# Fitting a minibinder to a bacterial plasmid stabilization protein

How can a binder cover nonpolar side chains that lie among charged ones? This site on a bacterial plasmid stabilization protein mixes both kinds across its helices and a strand. Burying nonpolar surface is generally favorable, but taking water away from a charge has a cost.

Target sequence: MTANHLSNPAYRVELTRKAAKELKKIQREDRAVFEKIIACLRSLGDDPYMTGVKKLQGEEGYRARVGNYRILYTIDNGAVVVEVFRVGHRREVYRGL

Starting binder, 87 residues: MSKAEILYKRAWEEYEELKALGGSPYTLGAIDFIGALIHELDPSLSKDEATELAFEILMEVEEKGRPVSKEEFEAIAAKHYKKLLAQ

Here is the predicted structure of the unmutated complex.
Amino acid sequence: MTANHLSNPAYRVELTRKAAKELKKIQREDRAVFEKIIACLRSLGDDPYMTGVKKLQGEEGYRARVGNYRILYTIDNGAVVVEVFRVGHRREVYRGL
Amino acid sequence: MSKAEILYKRAWEEYEELKALGGSPYTLGAIDFIGALIHELDPSLSKDEATELAFEILMEVEEKGRPVSKEEFEAIAAKHYKKLLAQ
């Protein structure tokens, strides 16, 4: 398999265990939202500073929006990694920050 | 070795490489790579369906809370594939 056959994003996108469990719940509840969240994660891998993201207030990290859902992530420019630490509905995702 | 066996063996190898790196096993790269192998196994599945299946496989494997054997990984993959086809 050649590198040209697979996408080579600028950043490696990783989910914490908590974020992965949250995404699994969304997949079970709303397949269309799951697919849009995956597409957003791919975009963050290409540019985690893309238009529409915002820096969190009072916490390290950023948020991206997918409809009524939010993806909370940090950027490690040294390791070239985006770490997604929360995925959830806007009314709930900030709880415990 | 059948095409399905070859493709699941490659998916197993990717999973093992992720574990050797010591980082999170929940990477978009792993989901997309395993999804691409699933799509190659069954091109009638959409890219979105293959991605969903890849994520389901990785989640169940990691939910074991212990190392899984190659045979366990392949059985989990086959189970989720059959479930998707039955929808």

Every structure and binding outcome here is computed rather than measured. Each trial mutates the template, meaning the best design so far, and mutation positions always refer to the binder.

## Trial 1

Does D to L at position 32 damage the interface?

Result: Yes, predicted binding suffers. D32, in the binder's second helix, forms a salt bridge with target R42. L still touches R42 but cannot pair with its charge, and a new contact between binder L28 and target I38 apparently fails to compensate.

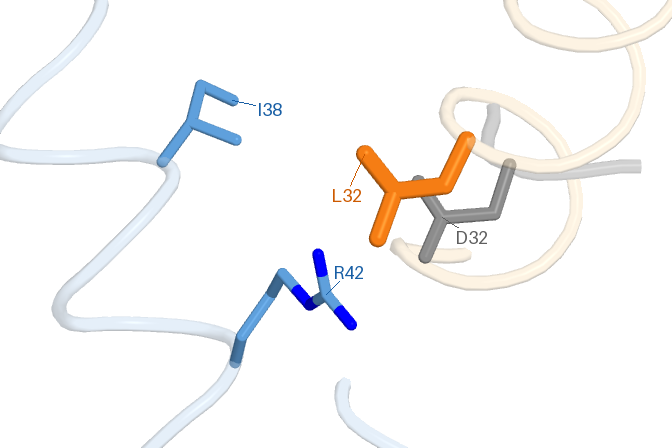
D to L at position 32 near target I38 and R42, with the old side chain gray, the new one orange and target residues blue. Each close-up shows one of several predicted models, with close polar atoms joined by dashes; the text follows the consensus of the predictions, so the two can differ.

## Trial 2

With F to N at position 55, is binding tightened or loosened?

Result: Greatly loosened, by prediction. F55, in the binder's third helix, nestles against target L23, K24, Q27 and F34. The variant cannot be placed reliably, but small, polar N probably cannot replace the ring's broad nonpolar surface.

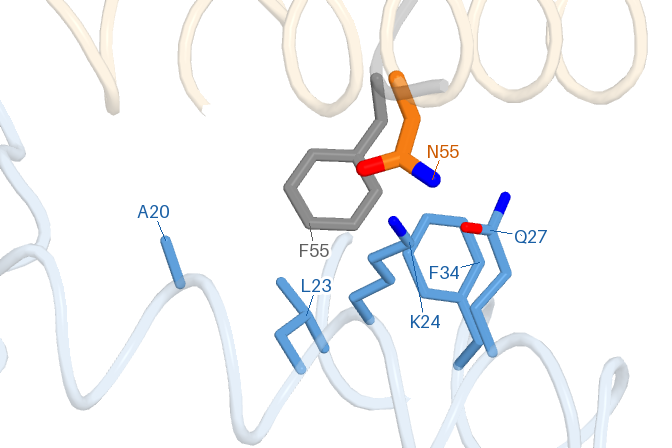
F to N at position 55, overlaid on the template's pose, with target L23, K24, Q27 and F34.

## Trial 3

How does binding shift with S to Q at position 24 and F to I at position 55?

Result: It is predicted to weaken sharply. In the template, binder loop residue S24 touches target E14 and hydrogen bonds to the backbone of target L15. The variant yields no dependable structure. Losing the ring at 55 is a plausible cause, though the two mutations cannot be separated.

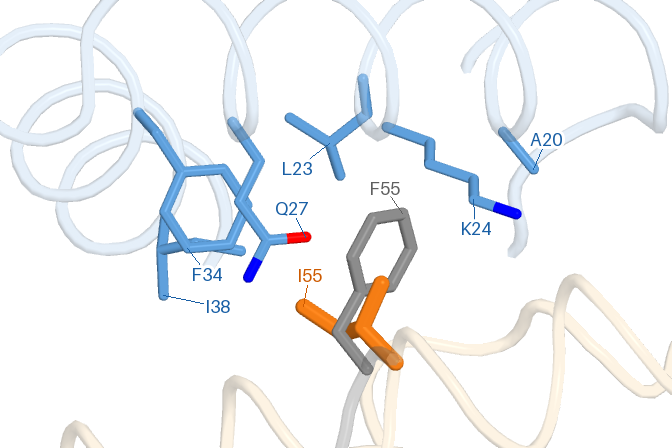
F to I at position 55, with target L23, K24, Q27 and F34.

## Trial 4

True or false: G to Y at position 23 with T to S at position 27 favors binding over the template.

Result: True, as modelled, and both mutations enter the template. Neither G nor Y at binder loop position 23 holds a steady target contact. Binder T27 rests on target E14, whereas the smaller S only grazes V13 and E14.

Binder F33 gains contact with target A3, but binder S24 loses target E14 and L15, and binder T51 loses target I38. These contacts do not explain the gain, and neither mutation can take sole credit.

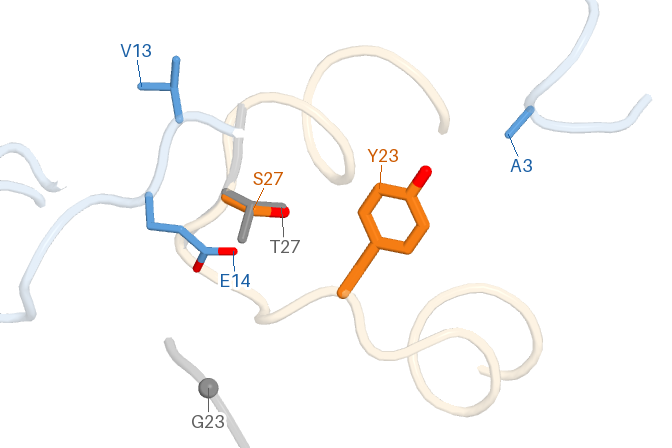
T to S at position 27 and G to Y at position 23, with target A3, V13 and E14.

## Trial 5

What do E to W at position 56 and Q to T at position 87 do to the strength of the complex?

Result: They are predicted to weaken it. In the binder's third helix, W keeps E56's hydrogen bond to target Q27 and lies against K24, Q27 and R28, but forfeits the salt bridge to K24. The binder's last residue loses a faint contact with target R31.

Binder F55 also loses target Q27, and binder M59 loses target K21. Bulky W may disturb its neighbors, although it is not tested alone.

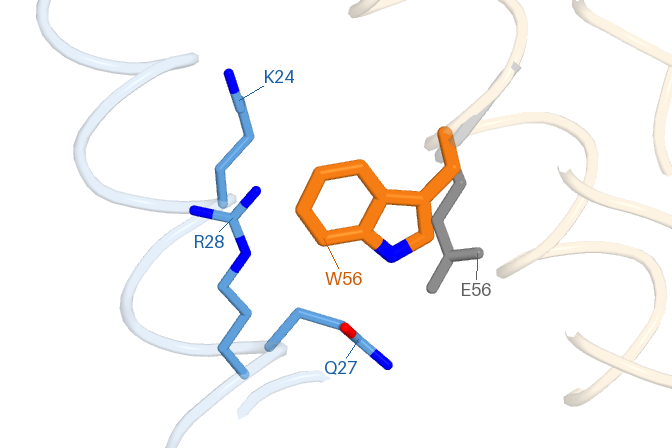
E to W at position 56, with target K24, Q27 and R28.

## Trial 6

Up, down or flat: binding after F to E at position 33?

Result: Down, in the prediction. F33, in the binder's second helix, covers A3 and L6 near the target's N terminus, while E makes no lasting contact. A carboxylate is probably a poor partner for these nonpolar side chains.

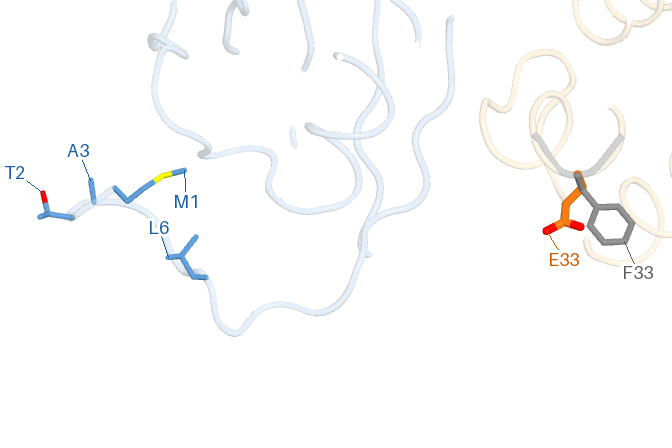
F to E at position 33, with target A3 and L6.

## Trial 7

Does M to E at position 59 harm the interface?

Result: Yes, predicted binding suffers badly. M59, in the binder's third helix, lies on target A20 and K21. E instead contacts target K24 and forms a salt bridge with it, while binder F33 loses target A3. The new ion pair seems a poor trade for M's nonpolar packing.

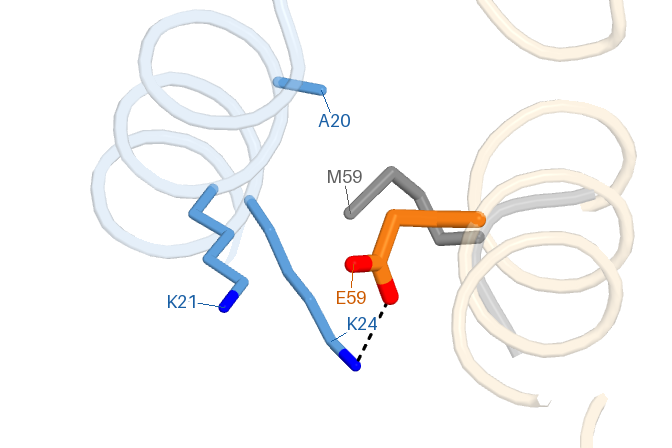
M to E at position 59, with target A20, K21 and K24.

## Trial 8

With D to L at position 32, now on the template carrying Y23 and S27, is binding tightened or loosened?

Result: Loosened again, as computed. The salt bridge to target R42 gives way to simple packing, and binder S27 gains a hydrogen bond to target E14. A setback on both templates suggests that the charge pairing matters.

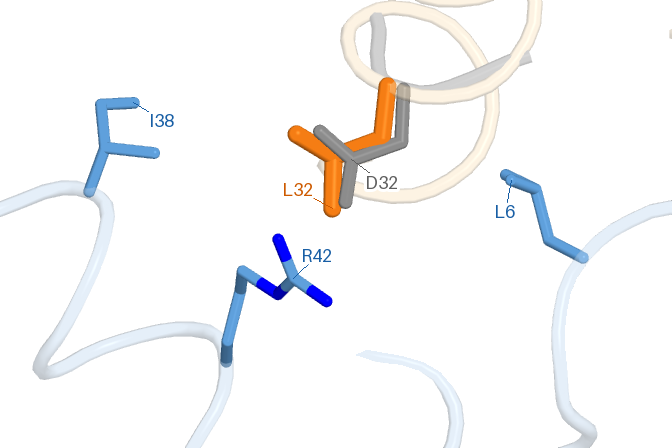
D to L at position 32, with target L6, I38 and R42.

## Trial 9

How does binding shift if the binder takes on Y to I at position 26 and F to Y at position 55?

Result: It is expected to weaken greatly. In the binder's loop, I keeps Y26's backbone hydrogen bond to target L15 and its contact with A20, but stops packing against L15 and R17. At 55, Y hydrogen bonds to the backbone of target A20 and loses Q27.

Binder E62 gains a salt bridge to target R17, and binder E52 replaces E56 as a hydrogen bond partner of target Q27. Lost packing may outweigh these polar gains, but either mutation could be responsible.

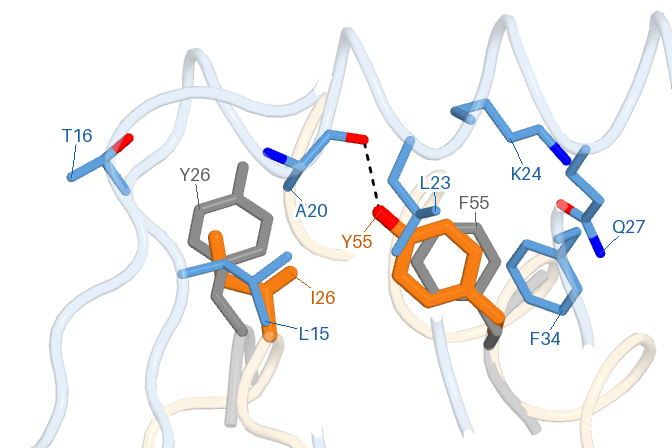
F to Y at position 55 and Y to I at position 26, with target L15, A20, L23 and F34.

## Trial 10

True or false: T to Y at position 51 with F to W at position 55 favors binding over the template.

Result: False; predicted binding is far weaker. T51, in the binder's third helix, hydrogen bonds to target R42, and Y exchanges that bond for packing against I38 and R42. W keeps the partners of binder F55 and adds a hydrogen bond to target Q27.

Meanwhile, binder D48 leaves target E35, and binder E52 stops packing against target R31. The larger rings may push the helix out of place.

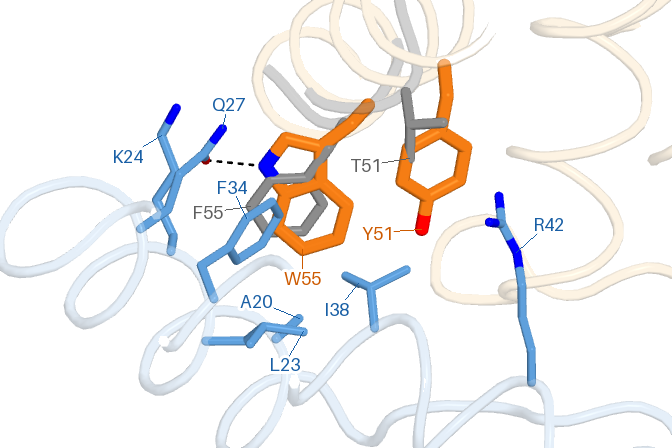
F to W at position 55 and T to Y at position 51, with target Q27, F34, I38 and R42.

## Trial 11

What does T to Y at position 51 alone do to the strength of the complex?

Result: It weakens the modelled complex severely. No trustworthy binding arrangement emerges, but Y is plausibly too large for the spot where T bonds to target R42. This mutation suffices for a large loss, so the separate effect of W at 55 stays unknown.

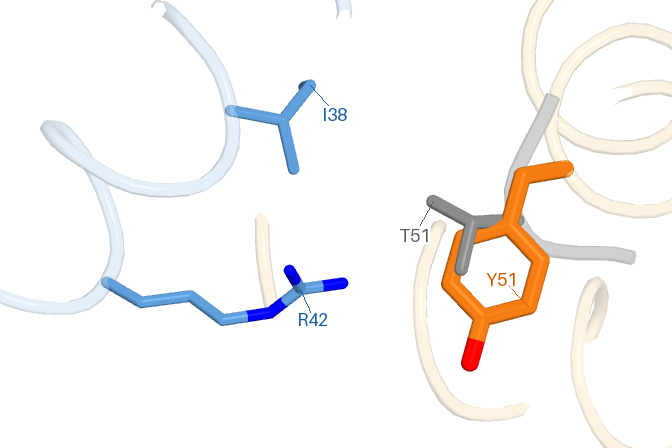
T to Y at position 51, with target I38 and R42.

## Trial 12

Up, down or flat: binding after F to M at position 55?

Result: Far down, by prediction. The variant's placement is too uncertain to assign contacts. Since nonpolar M and polar N both fare badly, the surface around target L23 and F34 seems to need the ring's shape as well as its hydrophobicity.

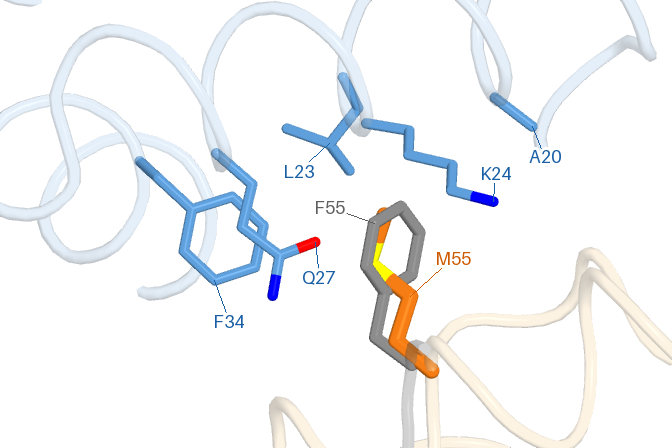
F to M at position 55, with target L23, K24, Q27 and F34.

## Trial 13

Does F to N at position 33 damage the interface?

Result: No, predicted binding benefits, and N33 joins the template. N keeps F's contact with target L6 while giving up A3. Unlike E, which loses both, a neutral amide may reach L6 and still tolerate water. The contacts alone do not explain why it beats F.

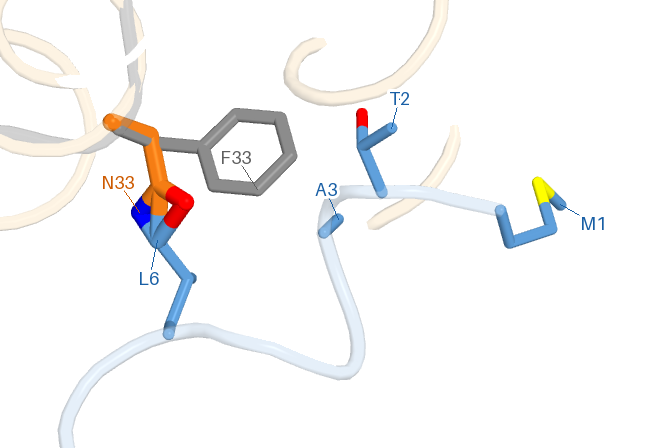
F to N at position 33, with target A3 and L6.

## Trial 14

With L to Y at position 28, is binding tightened or loosened?

Result: Much loosened, as modelled. L28, in the binder's second helix, makes a backbone hydrogen bond with target V13 and tucks its side chain among V13, I38, L41 and R42. The variant has no reliable bound structure; a large ring with a hydroxyl probably fits this mostly nonpolar pocket poorly.

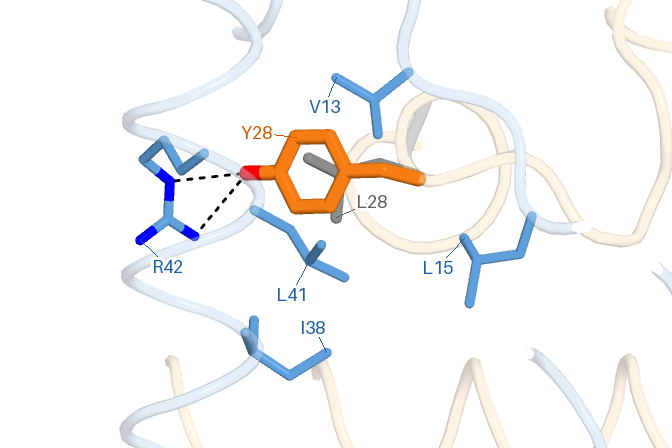
L to Y at position 28, with target V13, I38, L41 and R42.

## Trial 15

How does binding shift with E to G at position 52?

Result: It is predicted to strengthen, and G52 enters the template. E52, in the binder's third helix, touches target F34 and forms a salt bridge with R31, but sits near the negative charge of target E35. G gives up these contacts and hydrogen bonds through its backbone to target Q27, while binder E56 loses its own bond to Q27.

Relief of repulsion, or a closer approach, may outweigh both the lost salt bridge and the usual cost of G in a helix.

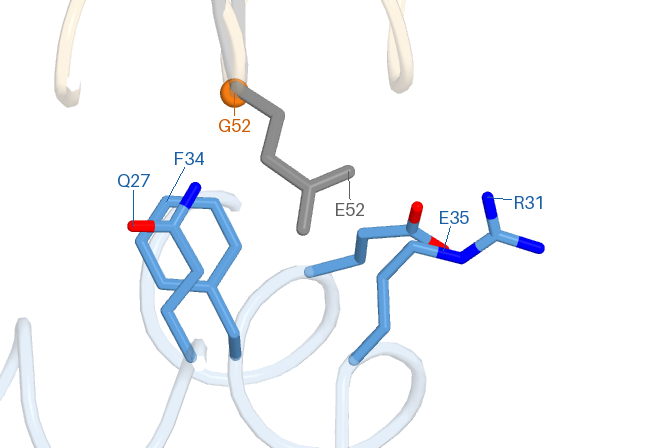
E to G at position 52, with target Q27, R31, F34 and E35.

## Trial 16

True or false: L to I at position 28 with D to L at position 32 favors binding over the template.

Result: False; predicted binding is about the same, and the template stays. I keeps the backbone bond to target V13 and packs against V13, L15 and L41, leaving I38 and R42. Binder positions 32 and 51 lose their polar links to target R42, and binder M59 loses target K21.

In exchange, binder Y26 reaches target T16 and binder S27 bonds to target E14. I may offset the earlier cost of L at 32, but the template has also changed since those trials.

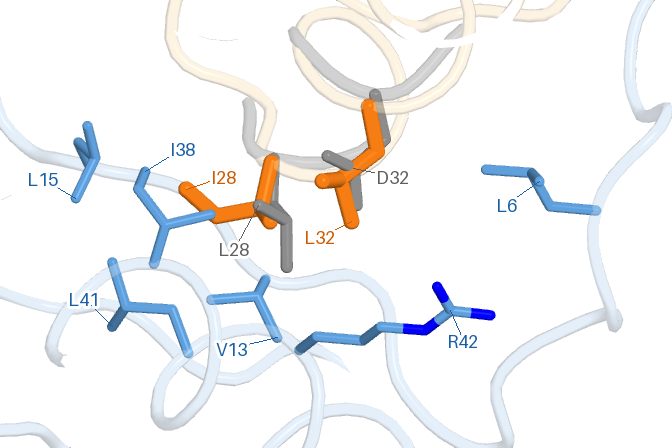
L to I at position 28 and D to L at position 32, with target V13, L15, L41 and R42.

## Trial 17

What does A to S at position 36 do to the strength of the complex?

Result: Nothing notable is predicted, so the template keeps A. In the binder's second helix, A36 touches target H5, whereas S has no steady partner. This small contact with a target loop appears to contribute little.

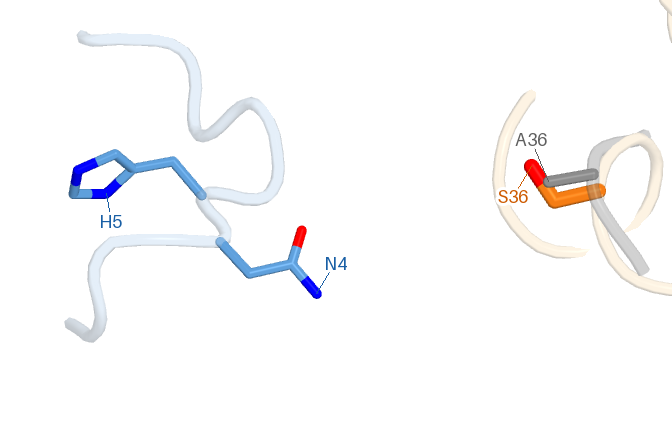
A to S at position 36, with target N4 and H5.

## Trial 18

Up, down or flat: binding after L to F at position 28 and Q to L at position 87?

Result: Steeply down, as computed. F keeps all the partners of binder L28, while position 87 loses its glancing contact with target R31. Binder K47 comes near the like charge of target R42, binder T51 gains target I38, and binder M59 loses target K21. Crowding at 28 would fit the outcome with Y, although F is not tested alone.

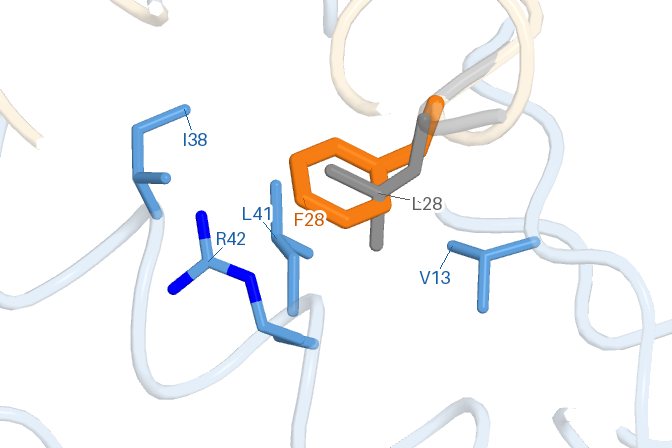
L to F at position 28, with target V13, I38, L41 and R42.

## What the target wants

The best design comes from trial 15. It carries G to Y at position 23, T to S at position 27, F to N at position 33 and E to G at position 52. Its predicted binding is far better than that of the start, and its interface is modelled with confidence.

Final sequence: MSKAEILYKRAWEEYEELKALGYSPYSLGAIDNIGALIHELDPSLSKDEATGLAFEILMEVEEKGRPVSKEEFEAIAAKHYKKLLAQ

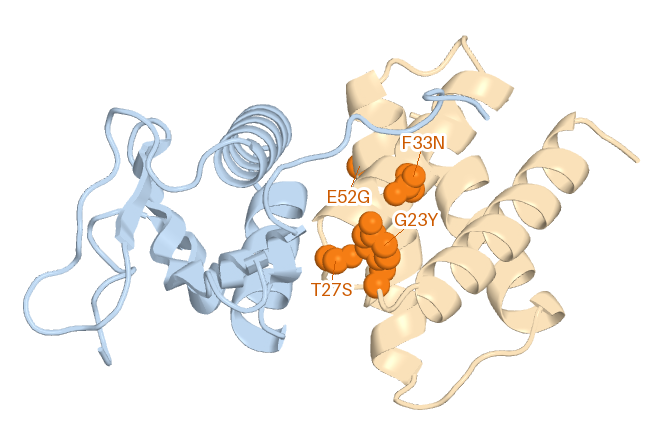
The final complex, with the target pale blue, the binder pale orange and side chains that differ from the start as orange spheres.

The predictions favor closely fitted nonpolar anchors on the binder: F55 against target L23 and F34, an aliphatic residue at 28 against target V13 and L41, and M59 over target A20 and K21. Binder Y26 and L28 also hold the target's strand through backbone hydrogen bonds. Around these anchors, the predictions favor acidic D32 and small, polar T51 facing target R42, neutral N33 beside target L6, and G at 52, where E would approach target E35.

They argue against replacing binder F55, placing large rings at 28 or 51, and adding negative charge at 33 or 59.